# A nanobody against a mixed hydrophobic and charged site on a DUF6894 protein

A surface that mixes hydrophobic and charged side chains poses a double problem: a binder must cover the nonpolar groups while leaving each nearby charge either paired or in water. The site studied here, on a DUF6894 domain-containing protein from Sphingopyxis, was of this kind, with phenylalanine and leucine lying among aspartate, glutamate and arginine. All structures and binding outcomes below were computed, and none was measured.

Target sequence: MPRFFFHLFDGAEEIDAQGSELDDDASALREAIRFGGGLLRDDPDMLVRDQGLRINVTDESGELNCALIVQIVDAKWRPPPGG

Starting nanobody (VHH): EVQLLESGGGLVQPGGSLRLSCAASGFFFLFHGMSWVRQAPGKGPEWVSGITAGRGKTYYARSVKGRFTISRDNSKNTLYLQMNSLRAEDTAVYYCAREAEDADFSEDNLDFDYRGQGTLVTVSS

Folding the sequences together gives this model.
Amino acid sequence: MPRFFFHLFDGAEEIDAQGSELDDDASALREAIRFGGGLLRDDPDMLVRDQGLRINVTDESGELNCALIVQIVDAKWRPPPGG
Amino acid sequence: EVQLLESGGGLVQPGGSLRLSCAASGFFFLFHGMSWVRQAPGKGPEWVSGITAGRGKTYYARSVKGRFTISRDNSKNTLYLQMNSLRAEDTAVYYCAREAEDADFSEDNLDFDYRGQGTLVTVSS
């Protein structure tokens, strides 16, 4: 059974040192989506306060499997020129 | 299997302090809200304090606000309750509880999907 690690960035970094055994990559992705949704439901102000939410899902070797990224885009704001 | 194991209870005099711990295993601790619930002898359960997933936003029952502090250490899968300025009415068995998915962190919501066996706190002269 593969072990997946769910690392949270919500203005600070919370590293999952223990991990969880899940059936497959699809299961890990679903759990990341469920976790992100729960965080936003319980504290919707975090997206404004922390400029986004990121959950990185890694395997035992530390290799990135997938990531959930949630951001607020203000339609009236224009990004500065690159660089 | 979900397991919640409370510790740190005991006998303490009024005005004293205790720190309760709850070791969690068998689930994704980082991504679950957690609460402390207490039950005094002959009474129904009473929600004490809760903390949301992640770094955690904290919530307190009015009877303990300013005296109790809930916290979590996600690297150790451990929930804590620091209890200061203890009073006789704080005497109860304290339970660590995992919040149900749609739970509301309030005095009126006791919707928990798992709880531990509890740790006894006695506040007596």

Residues were numbered sequentially along each chain, without an antibody numbering scheme. Each mutant was made from the running best, initially the starting nanobody, whose binding loops are called CDR1, CDR2 and CDR3.

## The hydrophobic patch, the acidic loop and CDR3

The first mutant combined F31L and R55K. The binder's Phe31, in CDR1, had rested on a hydrophobic patch of target Phe6, Phe35, Leu39 and Ile55. Its Arg55, in CDR2, had lain along the target's acidic loop at Asp10, Ala12 and Glu14, with a hydrogen bond to the Asp10 backbone and salt bridges to Asp10 and Asp50. This mutant was predicted to show weaker binding than the running best. It could not be placed reliably on the target, and either mutation might have been responsible.

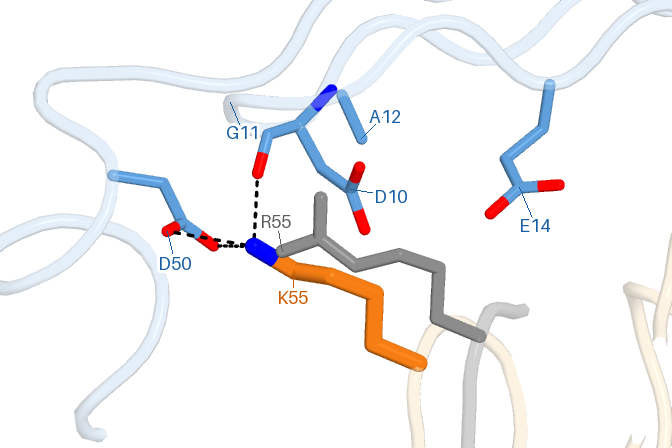
R55K beside target Asp10, Glu14 and Asp50, with the old side chain in gray, the new one in orange and target residues in blue. Only one of the repeated predictions is pictured each time, with dashes for its possible hydrogen bonds; only those that persist from model to model count as bonds in the text.

F31I was paired with T52N, changing both that phenylalanine and the binder's Thr52, which had leaned against target Asp42. When these were introduced, the prediction was looser binding. No dependable structure emerged. Isoleucine may have covered the patch less well than a broad aromatic ring, but its effect was not separated from that of T52N.

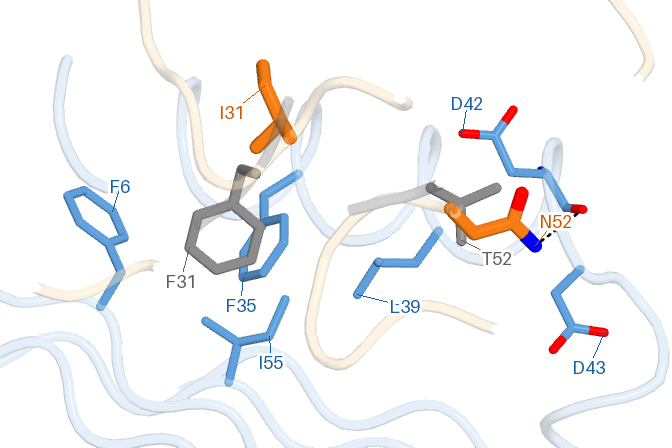
F31I and T52N with target Phe6, Phe35, Leu39, Asp42 and Ile55.

S106G removed a CDR3 side chain that had made no consistent contact with the target. The computed verdict on this mutant was that it bound about as well, and it was not retained. Its placement was uncertain, although a neutral result suited a position away from the interface.

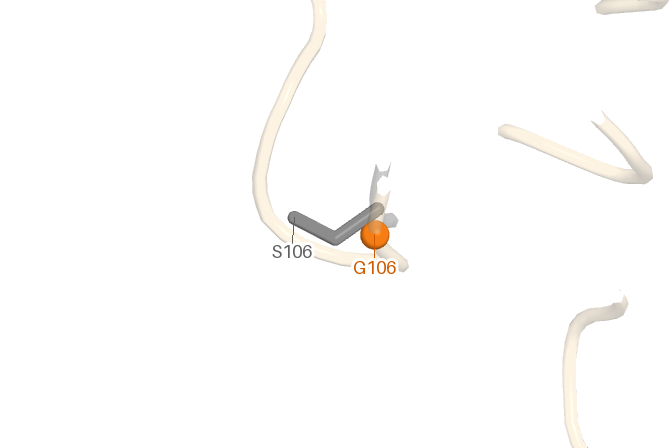
S106G, with no target residue near enough to be drawn.

R55N changed only the binder arginine that had bridged target Asp10 and Asp50. The mutant was expected to bind more weakly than the running best. Its contacts were unresolved, but asparagine is short and neutral, so the loss of both salt bridges was a likely cause.

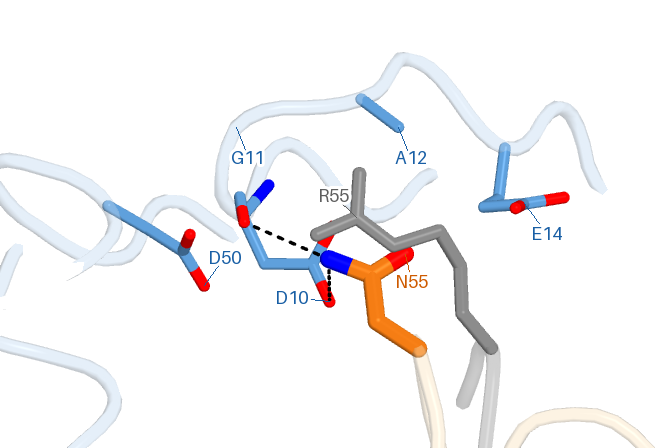
R55N with target Asp10, Ala12, Glu14 and Asp50.

R55Y put an aromatic ring in the same position against the acidic loop. With this mutation came looser predicted binding, again without a trustworthy pose. Tyrosine offers bulk and a hydrogen bond donor, which suggested that neither could stand in for positive charge.

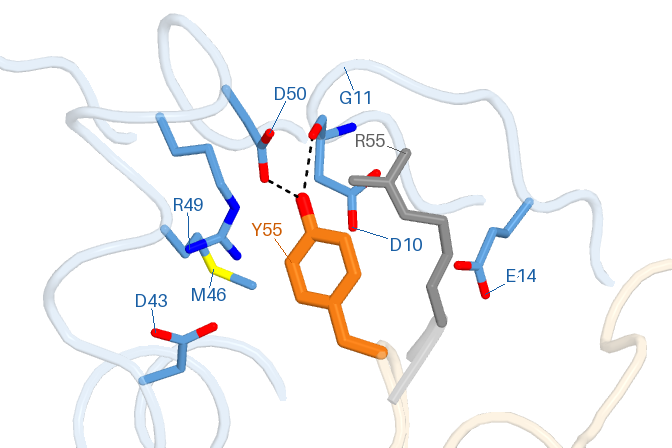
R55Y with target Asp10, Glu14, Arg49 and Asp50.

## The rim of the patch

F28M replaced a CDR1 ring that had lain against target Ser20 and Phe35. For this mutant, the modelled result was about the same binding, and the running best stood. The new contacts could not be assigned, but an aromatic ring seemed dispensable here.

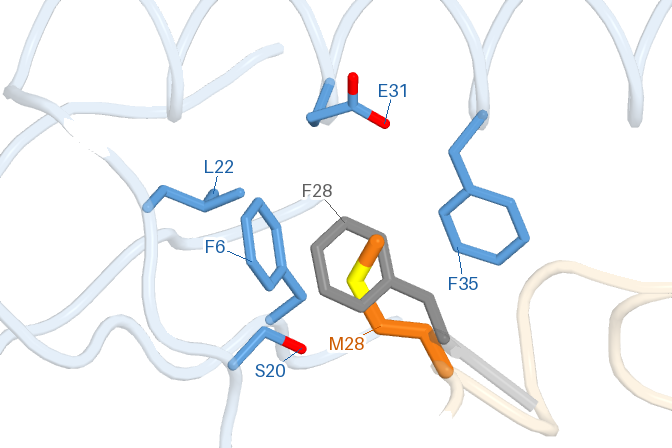
F28M with target Phe6, Ser20, Leu22 and Phe35.

L30G and R55T together removed the binder leucine that had touched target Leu8 and the arginine that had paired with target Asp10 and Asp50. The mutant was predicted to bind less strongly than the running best. No reliable complex was obtained. Lost charge would fit the earlier results at position 55, though lost hydrophobic contact may have contributed.

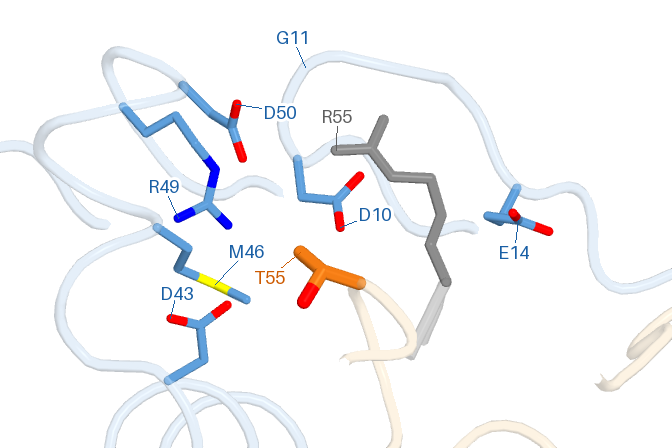
R55T, with the mutant laid onto the earlier design's pose, near target Asp10, Glu14 and Asp50.

G54Y added a large side chain where the binder's Gly54 had only grazed target Leu8 and Leu39. On its introduction, computed binding held steady, and the mutation was not kept. The pose was too uncertain to show how the ring was accommodated.

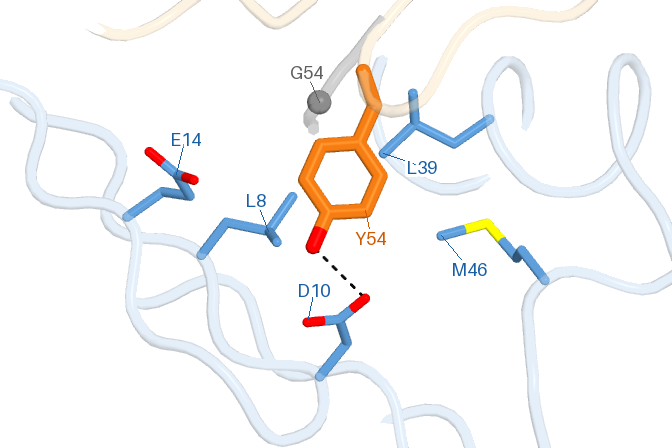
G54Y with target Leu8, Asp10, Glu14, Leu39 and Met46.

F28T exchanged the ring on target Ser20 and Phe35 for a small polar group. The prediction for this mutant was that it bound about equally well. The binder's Thr28 formed hydrogen bonds to target Ser20 and the Gly19 backbone, while its Leu30 gained contact with target Phe35. These gains plausibly offset the lost ring, and the starting design remained the running best.

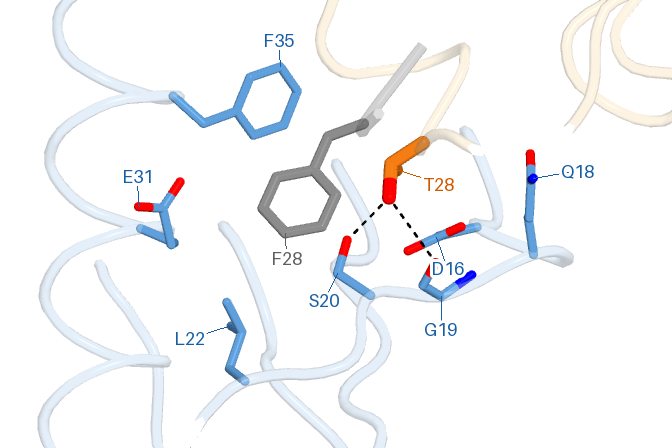
F28T with target Gly19, Ser20 and Phe35.

F28P placed proline at that same contact with target Ser20 and Phe35. This mutant was predicted to show stronger binding than the running best, and it was carried forward. The binder's Pro28 kept only the contact with target Phe35, so contacts alone did not explain the gain. Proline restricts the backbone as methionine and threonine cannot, and it may have held CDR1 in a suitable shape.

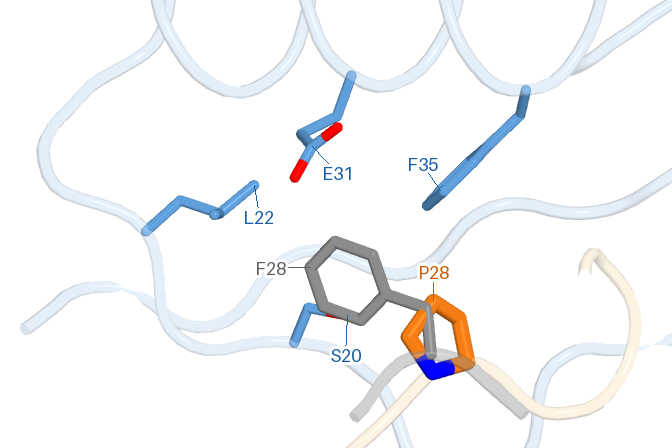
F28P with target Ser20, Leu22, Glu31 and Phe35.

## The CDR2 turn and its surroundings

R55K was combined with S106D on the Pro28 background. Here the binder's Arg55 had touched target Asp10, hydrogen-bonded to its backbone and paired with Asp10 and Asp50, close to the like charge of target Arg49. Binder Ser106 had lacked a regular partner. With both mutations present, modelled binding was essentially unchanged, and neither was kept. The new Lys55 held the Asp50 salt bridge and made hydrogen bonds with Asp10, while binder Asp106 stayed unengaged. Lysine thus appeared able to do much of arginine's work, at least in this combination.

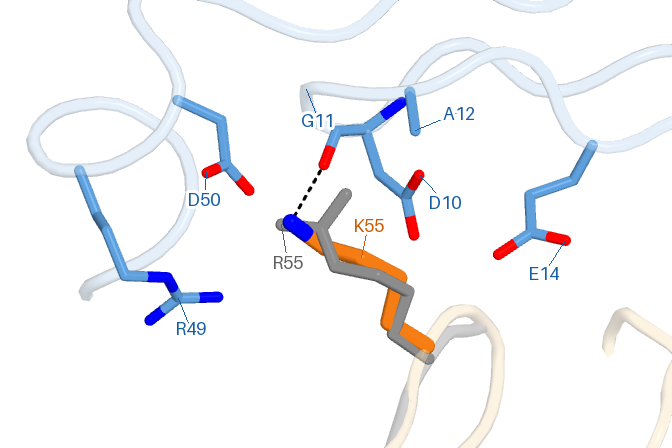
R55K with target Asp10, Glu14, Arg49 and Asp50.

G54S added a hydroxyl group at the glycine that had brushed target Leu8 and Leu39. The computed finding for this mutant was about the same binding. Binder Ser54 formed a hydrogen bond to target Glu14, and binder Lys57 gained a salt bridge to target Asp43. Such polar contacts may only have repaid the cost of displacing water. The running best was unchanged.

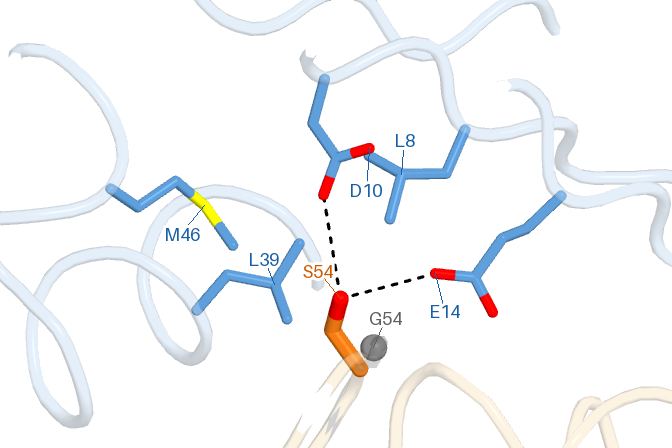
G54S with target Leu8, Asp10, Glu14 and Leu39.

G26A and Y59N altered two binder residues that had made glancing contact with target Gln18 and Asp42, respectively. The mutant was expected to bind on par with the running best and was not adopted. Binder Ala26 still only skimmed Gln18, Asn59 had no persistent contact, and binder Lys57 again paired with target Asp43. Both mutated positions were probably too peripheral to matter much.

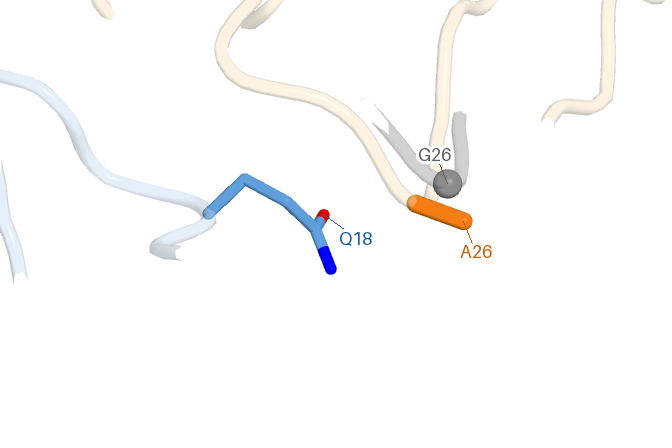
G26A beside target Gln18.

F31I was next made alone, replacing the ring that now contacted target Phe6, Leu8, Phe35, Leu39 and Ile55. Introducing it gave looser predicted binding. No pose could be trusted, but this time the loss belonged to a single mutation. Hydrophobicity alone seemed insufficient, perhaps because a smaller, branched side chain could not span the patch or meet its aromatic rings as phenylalanine did.

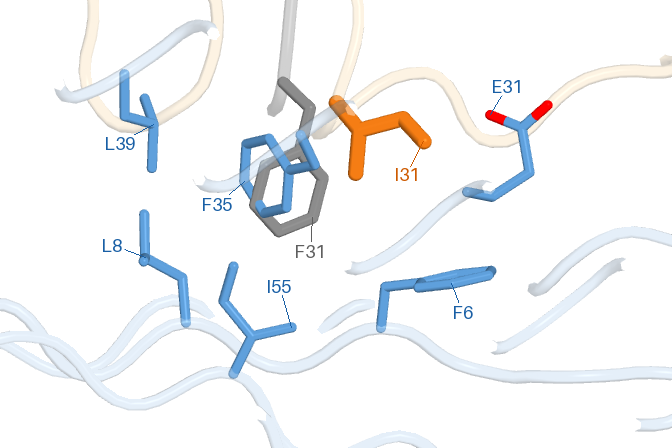
F31I with target Phe6, Leu8, Phe35, Leu39 and Ile55.

A53G removed a methyl group from a CDR2 residue that had scarcely reached target Leu39. The computed verdict was that this mutant bound far better, and it became the running best. Binder Gly53 remained a marginal contact, but the nearby Arg55 gained a backbone hydrogen bond to target Asp10 and contact with Gly11, while losing its Asp10 salt bridge. These shifts did not obviously account for so large a gain. Glycine may have relieved crowding or allowed a more favorable turn.

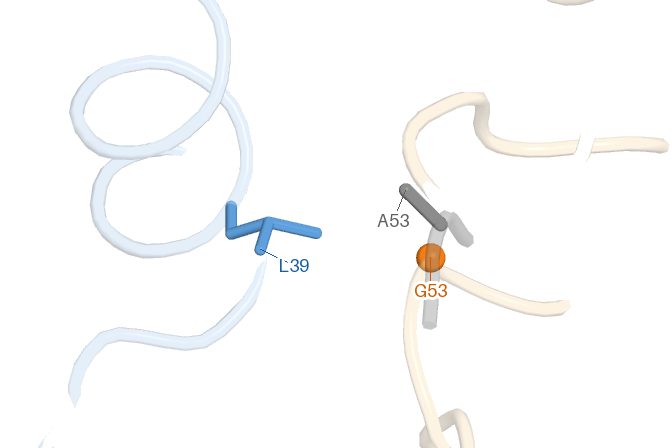
A53G beside target Leu39.

## The helix at target Asp42 and the neighboring acidic groups

F27S and T52K were made on the design carrying Pro28 and Gly53. Binder Phe27 had lightly touched target Gln18, and binder Thr52 had rested on target Asp42. The mutant was predicted to show far weaker binding than the running best. Its Lys52 formed a salt bridge with Asp42, its Ser27 grazed target Ser20 and its Asn77 settled against Gln18. However, binder Arg55 lost its backbone hydrogen bond to target Asp10 and its packing on Asp10 and Gly11. The longer lysine may have displaced CDR2, or Phe27 may have supported CDR1 from within.

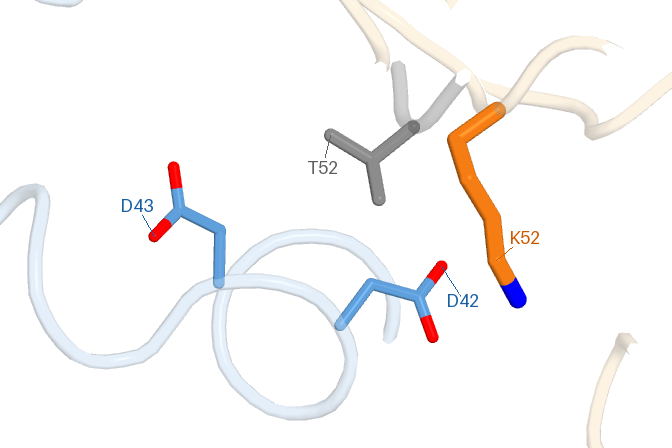
T52K with target Asp42 and Asp43.

T52R and G53H enlarged adjacent binder residues, one of which had pressed on target Asp42 while the other skirted Leu39. When both were introduced, modelled binding was far looser. No credible arrangement of the complex was found. Crowding of the turn would fit the benefit of glycine at position 53, although neither mutation was isolated.

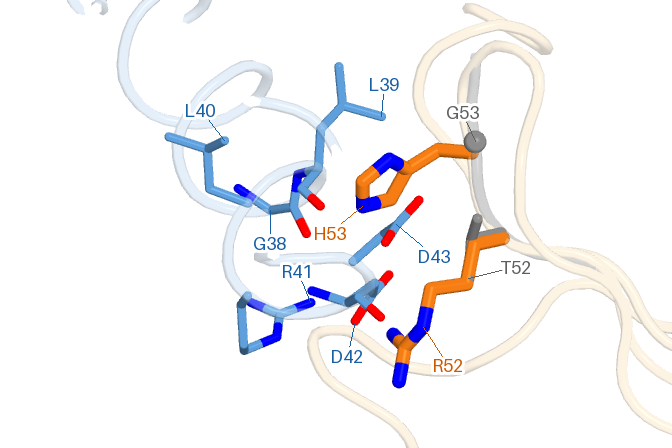
T52R and G53H, with the mutant laid onto the earlier design's pose, near target Leu39, Arg41 and Asp42.

G33R was combined with G54S. Binder Gly33 had made no lasting contact, and binder Gly54 had sat at the fringe of target Leu8, Asp10, Glu14 and Leu39. For this mutant the prediction was better binding, and both mutations were carried forward. The new Arg33 lay against target Asp42 and formed a salt bridge with it, despite the nearby target Arg41. The new Ser54 hydrogen-bonded to target Asp10 and Glu14 and touched Leu39.

Elsewhere, the backbone of binder Gly26 gained a hydrogen bond to target Gln18, and binder Pro28 reached target Asp16. Binder Arg55 recovered its salt bridge to target Asp10, giving up a backbone hydrogen bond and its packing on that loop. Because G54S alone had been neutral, Arg33 was a plausible source of the gain, but that comparison preceded A53G, so the credit remained with the pair.

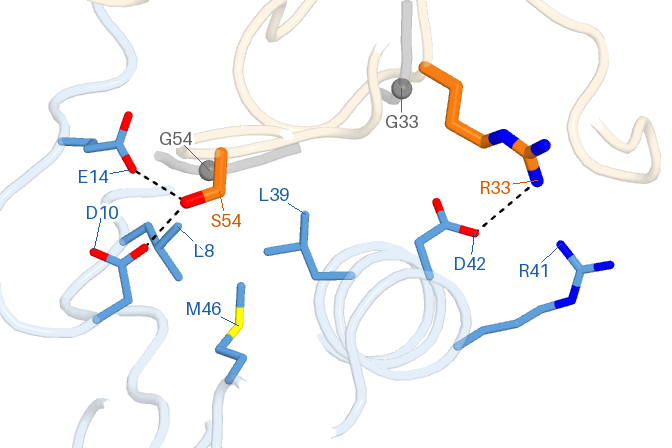
G33R and G54S with target Asp10, Glu14, Leu39, Arg41 and Asp42.

H32T and R55H changed a binder histidine at the edge of target Phe35 and the arginine paired with target Asp10 and Asp50. The mutant was expected to show weaker binding than the running best. Its Thr32 found no stable contact, its His55 made a hydrogen bond to Asp10 but no salt bridge, and its Pro28 lost contact with target Asp16. Histidine is shorter than arginine and mostly uncharged at neutral pH, so lost charge was again a likely cause, though H32T could not be excluded.

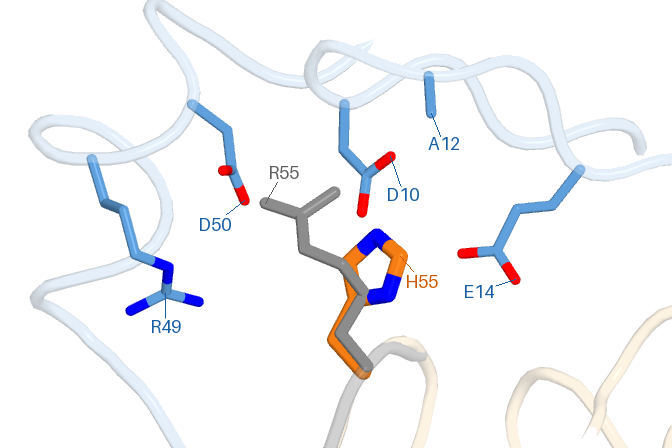
R55H with target Asp10, Glu14, Arg49 and Asp50.

## The interface as a whole

The best design overall carried F28P, G33R, A53G and G54S. It was predicted to bind far better than the starting nanobody, and its interface was modelled with confidence.

Final sequence: EVQLLESGGGLVQPGGSLRLSCAASGFPFLFHRMSWVRQAPGKGPEWVSGITGSRGKTYYARSVKGRFTISRDNSKNTLYLQMNSLRAEDTAVYYCAREAEDADFSEDNLDFDYRGQGTLVTVSS

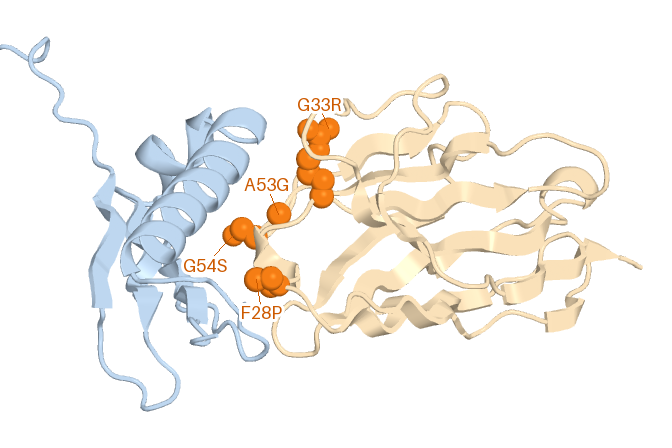
The final complex, with the target in pale blue, the binder in pale orange and side chains that differ from the start as orange spheres.

The predictions favored an aromatic anchor surrounded by complementary charges. Binder Phe31 covered the hydrophobic patch, flanked by Leu30 and Pro28. A long, positive side chain at binder position 55 suited target Asp10 and Asp50, and the pair of Arg33 and Ser54 added a salt bridge to target Asp42 and hydrogen bonds to the acidic loop. In CDR3, Glu101 and Asp104 paired with target Arg34 and Arg41, respectively, although neither was tested by mutation.

Loop shape also appeared to matter, since the predictions preferred proline at binder position 28 and glycine at 53 without either residue gaining a contact of its own. They disfavored a branched aliphatic residue at 31, an uncharged residue at 55 and, on the evidence of double mutants only, larger side chains at 52 and 53. An added hydrogen bond or salt bridge did not by itself ensure better predicted binding; the favored designs kept the aromatic anchor, the positive charge beside the acidic loop and a compact CDR2 turn.